# Substitutions in a nanobody against a TusA family sulfurtransferase

The target was a sulfurtransferase TusA family protein from Pseudomonadota.

Target sequence: MGLFNRKAAPTAAVSTAPAAQVTLEDGNTYTISRVVDVLGDSCPRPQLMTKKALNEAASGAVIEVKVDNPTSMEALPTVMAAVNGTHLATLKADRYWRVFVRKN

Starting nanobody, numbered sequentially along the chain: QVQLVESGGALVQPGGSLRLSCAASGFTSRYYLMRWYRQAPGKEREWVAGIYSYSSSGKYEDSVKGRFTISRDDARNTVYLQMNSLKPEDTAVYYCAKTVYLPSGSDETYWGQGTQVTVSS

Here is the predicted structure of the unmutated complex.
Amino acid sequence: MGLFNRKAAPTAAVSTAPAAQVTLEDGNTYTISRVVDVLGDSCPRPQLMTKKALNEAASGAVIEVKVDNPTSMEALPTVMAAVNGTHLATLKADRYWRVFVRKN
Amino acid sequence: QVQLVESGGALVQPGGSLRLSCAASGFTSRYYLMRWYRQAPGKEREWVAGIYSYSSSGKYEDSVKGRFTISRDDARNTVYLQMNSLKPEDTAVYYCAKTVYLPSGSDETYWGQGTQVTVSS
């Protein structure tokens, strides 16, 4: 879901696809509430967009940030205290990182 | 074909040590998570330790911190669980699990068959 649902004509009910999940080192599987796509962005935009997403998030929500700037990737865990967030993990993909953060 | 094979389980006295091995074959992904789980009779399988393919150190369940160490040997495609100061409550079948992270964003988890660890008083 996450994207705007268009109301269909009065016919069959609209199904929502299951939320994405990720399994992390701590033995937990997390449901991802939102994906913040900052591929191609440099500082400070990845940090700003992440802070915005965490400020908008409900307590306990897990957000995936897709980032390909190494400096921005390294900076994301350090901004968590300012936005009442927790860094859960950073996973490497081929050309970017998947940074998982949670709203406290 | 992909395979995960655990070995090293044994009967050991309290306070003893064991090293479990999880040999992986047939996997090609560079982006993976290795985990150890254990299951005692009548209990749910519980997470023990995990290590991500790009990490130099692992994460641990609280009751094993300081006693167990997970490590990787990339040359042998093997992950180890060094278990020190073993206690009777560590008695369980130990399973390794390998999760591969796919480019689509989904993940797939493969399980070994387990190795029995018995710590007798």

Every structure and every effect on binding described here was predicted by computation rather than measured.

## S29->F

The S29->F mutant showed diminished predicted binding compared with the starting design, which served as the first reference. Binder S29, in CDR1, had made no lasting contact with the target, and with phenylalanine there the complex could not be modelled reliably. The contacts did not explain the loss, and serine was kept.

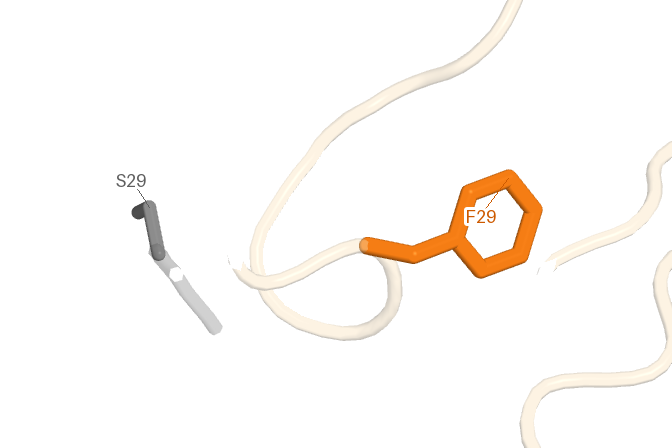
S29->F overlaid on the earlier pose, with the old side chain gray, the new one orange, and no target residue (otherwise blue) near enough to draw. Throughout, dashed lines are the polar contacts of just the one model drawn; the text follows the consensus of the predictions, so the two can differ.

## G50->K

If G50->K was introduced, binding was predicted to weaken greatly. Binder G50, in CDR2, had only grazed target E25. Lysine could in principle pair with that acid, but the design found no dependable binding mode. A long side chain may not have fitted where glycine had only a hydrogen atom, and the reference stood.

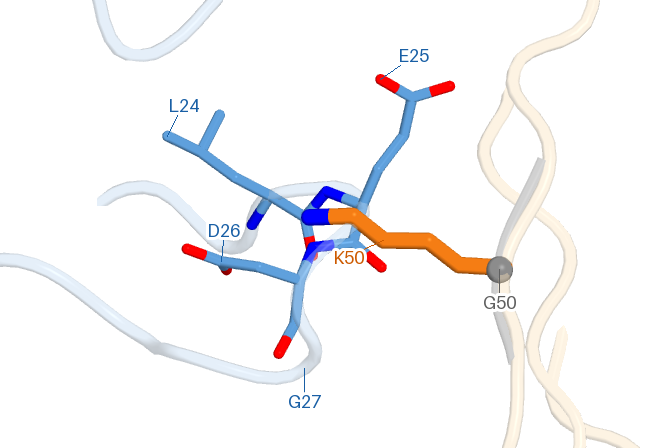
G50->K overlaid on the earlier pose, with target L24, E25, D26 and G27.

## G50->R

The verdict on G50->R was sharply reduced predicted binding. Arginine offered a broader positive group at the point where glycine had brushed target E25, yet the binder's placement again became uncertain. Opposite charge apparently could not compensate for the added bulk, and glycine stayed.

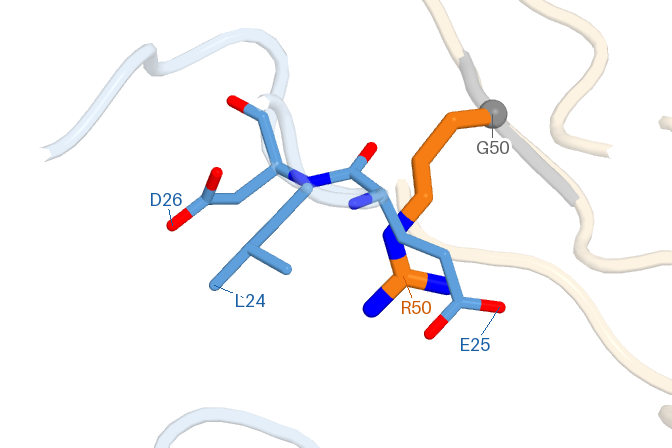
G50->R overlaid on the earlier pose, with target L24, E25 and D26.

## D107->I

Introducing D107->I greatly decreased the computed affinity. Binder D107, in CDR3, had formed a hydrogen bond to the backbone of target T23, a strand residue. Isoleucine's branched hydrocarbon side chain cannot form such a bond. That was a plausible cause, although no trustworthy structure emerged to confirm it, and the substitution was dropped.

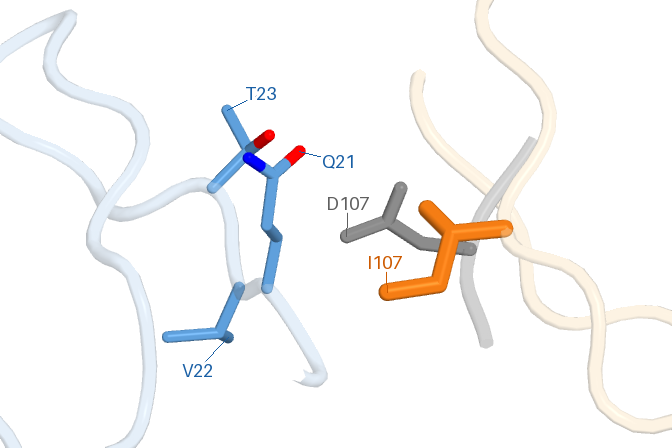
D107->I overlaid on the earlier pose, with target Q21, V22 and T23.

## D107->E

Per the model, D107->E probably enhanced recognition of the target. Glutamate kept the hydrogen bond to the backbone of target T23 and added one to its side chain. It also lay against target A17, V22 and T23, while its main chain bonded to that of A17. The extra methylene presumably gave the polar end better reach along the strand. This design became the reference.

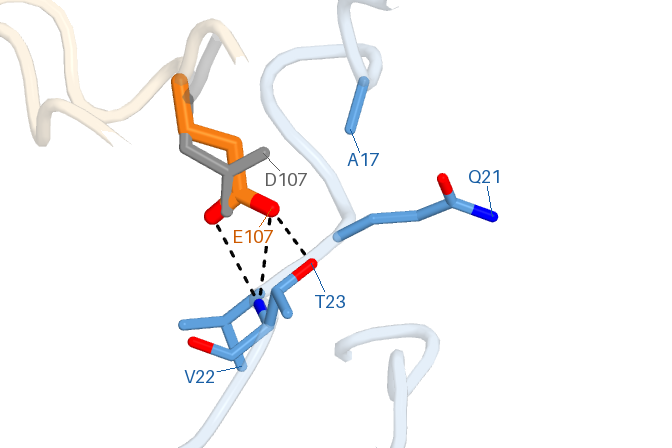
D107->E, with the old binder overlaid on the new pose beside target A17, Q21, V22 and T23.

## L33->V

L33->V yielded a binder predicted to grip the target more firmly than the reference did. In CDR1, leucine had rested against target T23, L24 and E25, whereas valine met only E25. Losing contacts did not in itself explain a gain, though the shorter side chain may have let this stretch of the target settle more comfortably. V33 was carried forward in the binder alongside E107.

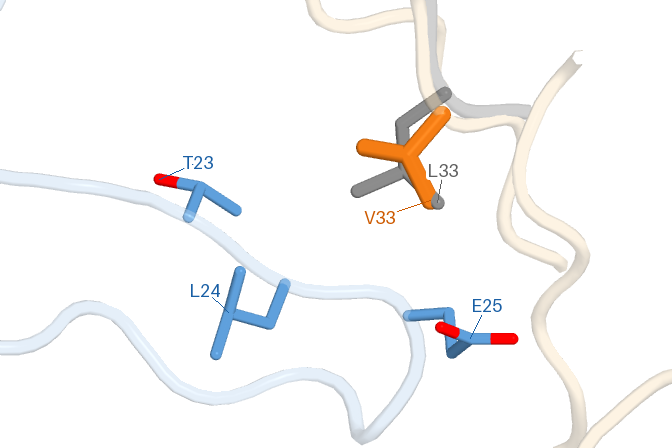
L33->V beside target T23, L24 and E25.

## Y110->W

In the Y110->W mutant, predicted binding was essentially preserved. The CDR3 tyrosine had leaned on target V14, while tryptophan met target N5 in a shifted pose. Both partners lay near the target's N-terminus, and exchanging one for the other seemed to bring no net benefit. The reference kept tyrosine.

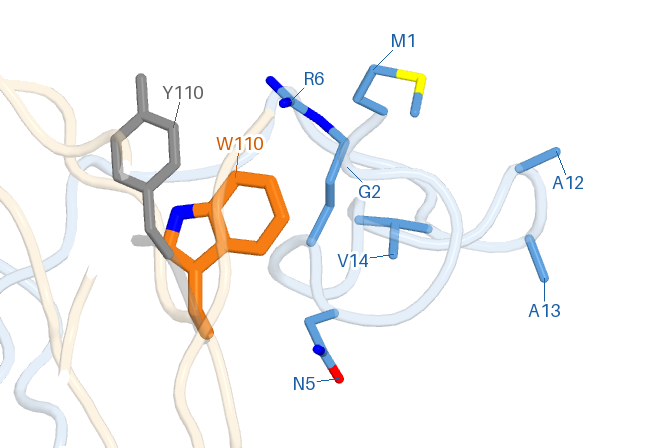
Y110->W with target M1, G2, N5, R6, A12, A13 and V14.

## G50->Y

With G50->Y in place, binding was expected to weaken severely. Glycine's light contact with target E25 gave way to a different pose, in which tyrosine lay against target E74 and hydrogen-bonded to it. The ring probably could not fit the original interface, and the new contacts made a poor replacement. The design was discarded.

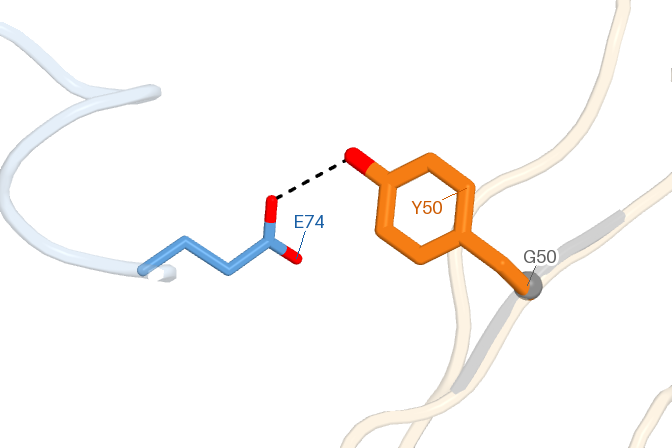
G50->Y, with the old binder overlaid on the new pose beside target E74.

## G50->N

The computed verdict on G50->N was greatly reduced binding. Asparagine is neutral and smaller than the earlier replacements, but placing it near target E25 still left the complex poorly defined. This suggested that even modest bulk was too much, or that the binder needed glycine's backbone freedom here. Glycine was retained.

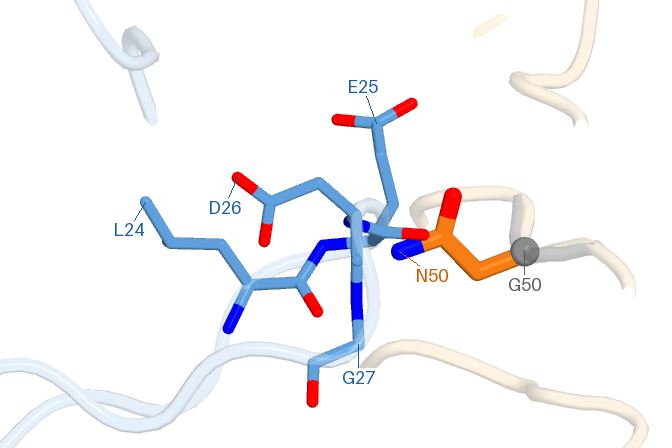
G50->N overlaid on the earlier pose, with target L24, E25, D26 and G27.

## I51->N

Introducing I51->N decreased the predicted affinity. At this CDR2 position both residues made only glancing contact with target E25, so the interface offered no explanation. The equivalent isoleucine usually faces a nanobody's core, where a polar amide might unsettle the support for the loop. The substitution was not kept.

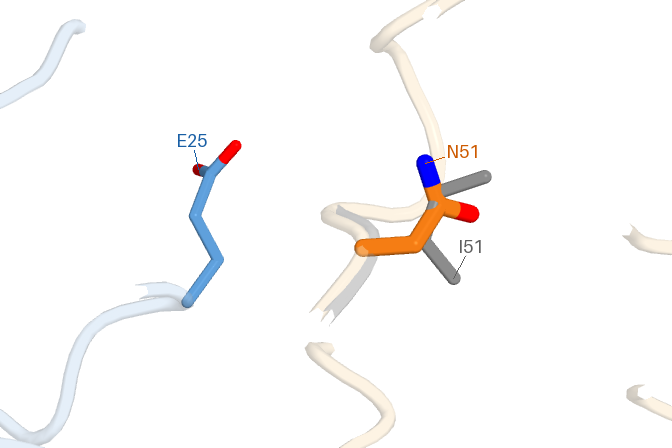
I51->N beside target E25.

## Y31->H

According to the model, Y31->H probably left recognition intact. The CDR1 tyrosine had covered target K92, A93 and D94 and hydrogen-bonded to D94. Histidine still lay against target K92 and A93, but bonded to the K92 backbone instead. Elsewhere, binder V33 gained contact with target L24, and binder R35 lost contact with target T23. These exchanges appeared to balance, and the reference remained as it was.

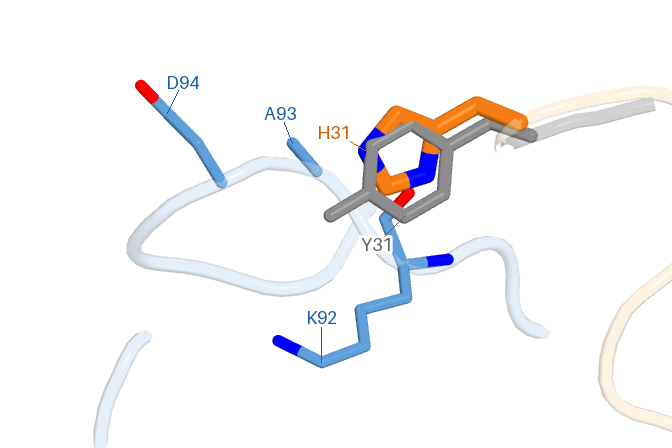
Y31->H beside target K92, A93 and D94.

## E107->D

The reversion E107->D gave a binder modelled to hold the target far less firmly than the reference. Aspartate preserved the hydrogen bonds to the backbones of target A17 and T23. It lost the bond to the T23 side chain and the close fit against A17, V22 and T23, and binder R35 also parted from target T23. Since the charge was unchanged, reach was the likely difference. Glutamate stayed.

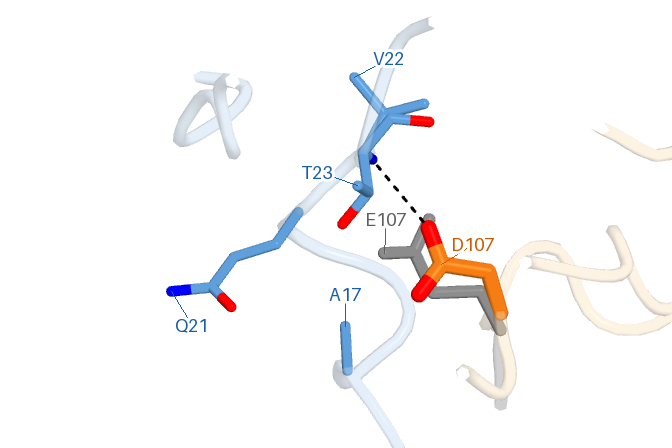
E107->D beside target A17, Q21, V22 and T23.

## Y101->V

The Y101->V mutant had greatly diminished predicted binding. Binder Y101, in CDR3, had linked two target strands, hydrogen-bonding to the backbone of T23 while resting on L91. Valine has neither the hydroxyl nor the long aromatic surface, which may be why no reliable complex was obtained. Tyrosine was retained.

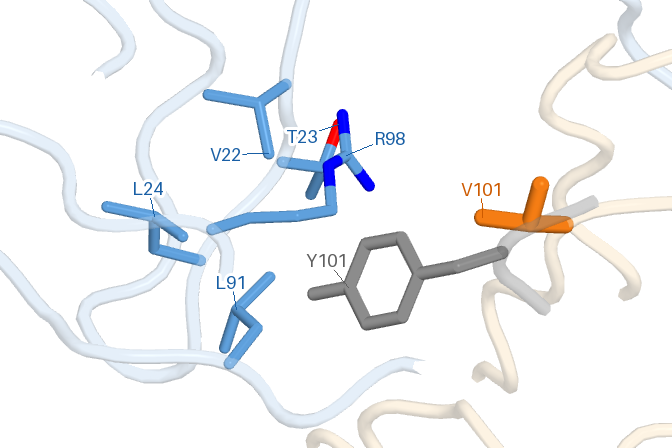
Y101->V overlaid on the earlier pose, with target V22, T23, L24, L91 and R98.

## S57->R

If S57->R was introduced, binding was predicted to stay about the same. The CDR2 serine had no persistent partner, and arginine merely skimmed target E25 without forming a salt bridge. The position seemed too peripheral for a positive charge to matter, and the substitution was not carried forward.

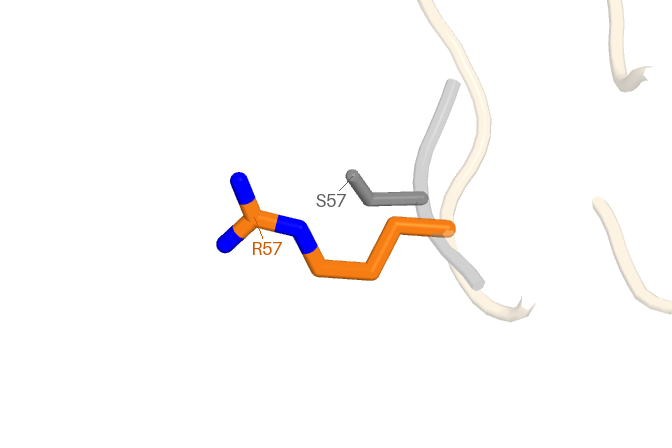
S57->R, with no target residue near enough to draw.

## G50->D

For G50->D, the verdict was a large reduction in predicted binding. Aspartate put an acid where glycine had approached target E25, and no convincing arrangement of the two proteins resulted. Repulsion may have contributed, but positive and neutral replacements had also fared very badly, so the loss of glycine itself was the likelier cause. The reference was unchanged.

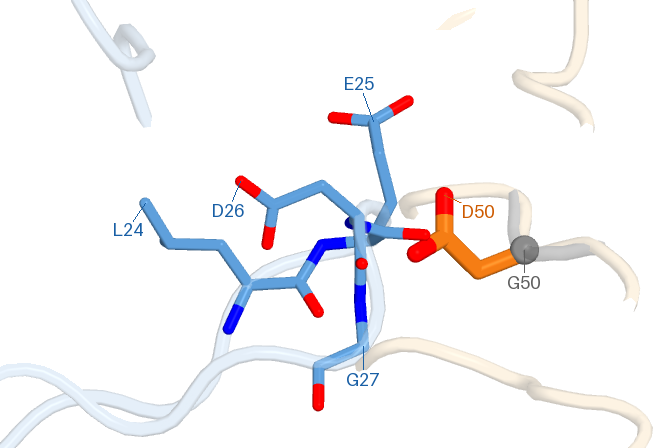
G50->D overlaid on the earlier pose, with target L24, E25, D26 and G27.

## E107->Q

Introducing E107->Q left the computed affinity about unchanged. Glutamine reproduced glutamate's hydrogen bonds to target A17 and T23 and its fit against A17, V22 and T23, while binder L4 picked up a contact with target A12. Taken with the aspartate and isoleucine designs, this implied that length and hydrogen bonding mattered more here than charge. The reference kept glutamate.

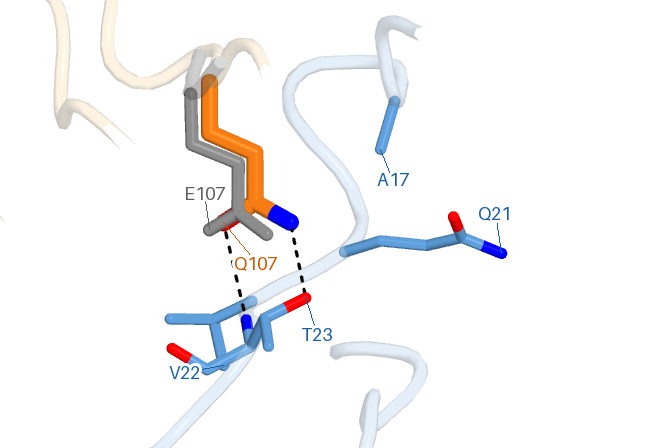
E107->Q beside target A17, Q21, V22 and T23.

## G105->E

Per the model, G105->E probably improved recognition of the target. The CDR3 glycine had hydrogen-bonded through its backbone to target R98. Glutamate instead lay along R98, formed a salt bridge with target K66 and hydrogen-bonded to target Y96. These gains apparently outweighed the nearby negative charge of target E64.

Elsewhere, binder V33 gained contact with target L24, binder R35 exchanged target T23 for E25, and binder K59 bonded to the backbone of target L88, so some of the benefit may have been indirect. This design became the reference.

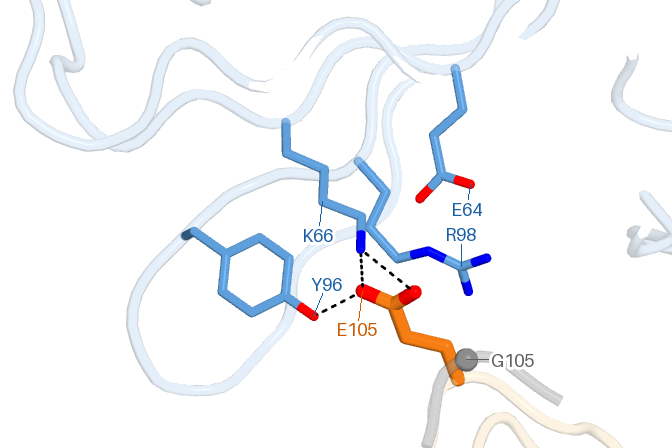
G105->E among target E64, K66, Y96 and R98.

## V33->W

V33->W produced a binder expected to grip the target much less firmly than the reference. Valine had nestled against target L24 and E25, whereas the tryptophan design could not be placed with any certainty. Together with valine's advantage over leucine, this pointed to limited room beside the target strand. Valine stayed.

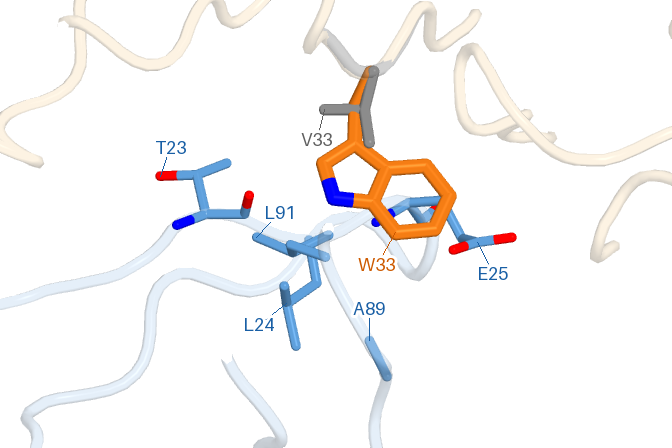
V33->W overlaid on the earlier pose, with target T23, L24, E25, A89 and L91.

## E105->V

In the E105->V mutant, predicted binding was sharply diminished. Valine only brushed target Q21, E64 and R98, and the salt bridge to target K66 and the hydrogen bond to target Y96 were gone. Binder R35 moved from target E25 back to T23, which binder T99 now also contacted. A short nonpolar side chain seemed ill suited to this polar patch, and glutamate was kept.

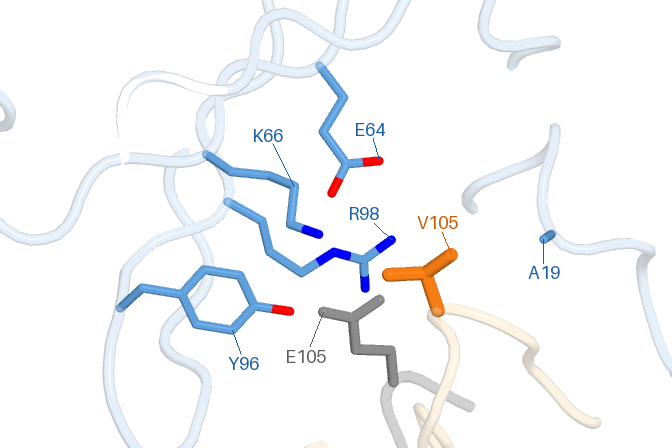
E105->V with target A19, E64, K66, Y96 and R98.

## L33->V + G105->E + D107->E

The best design overall combined these three substitutions, each of which had improved on its own reference. It was predicted to bind far better than the starting nanobody, and its interface was modelled with confidence.

Final sequence: QVQLVESGGALVQPGGSLRLSCAASGFTSRYYVMRWYRQAPGKEREWVAGIYSYSSSGKYEDSVKGRFTISRDDARNTVYLQMNSLKPEDTAVYYCAKTVYLPSESEETYWGQGTQVTVSS

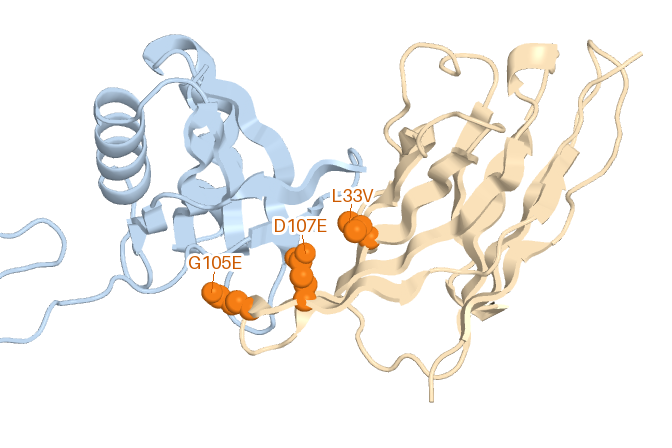
The whole final complex, with the target pale blue, the binder pale orange and the side chains changed by L33->V + G105->E + D107->E as orange spheres.

## What the target asked of a binder

The predictions favored a binder that hydrogen-bonded to the target's backbone from T23 to G27. Binder Y101 and E107 engaged target T23, while the binder's framework residues W47 and Y37 engaged target E25 and G27, respectively. At binder position 101, tyrosine was strongly preferred to valine. Position 107 did best with a polar side chain of sufficient reach, either glutamate or glutamine, and poorly with aspartate or isoleucine.

Beside target L24 and E25, the predictions favored small residues. Valine was the best residue tried at binder position 33, and glycine far outperformed every replacement tried at position 50. Adding bulk at either was the clearest thing to avoid, even when its charge complemented target E25. Charge appeared more useful at binder position 105, where glutamate reached target K66, Y96 and R98 and surpassed both glycine and valine.

Target L91 to D94 formed another part of the site, held by a salt bridge from binder R30 and by the rings of binder Y31 and Y52. Of these three, only position 31 was varied, and it accepted histidine, another polar aromatic residue. Larger side chains at binder positions 57 and 110 brought no clear gain. The predictions also favored leaving binder S29 and I51 as they were, even though neither had much contact with the target.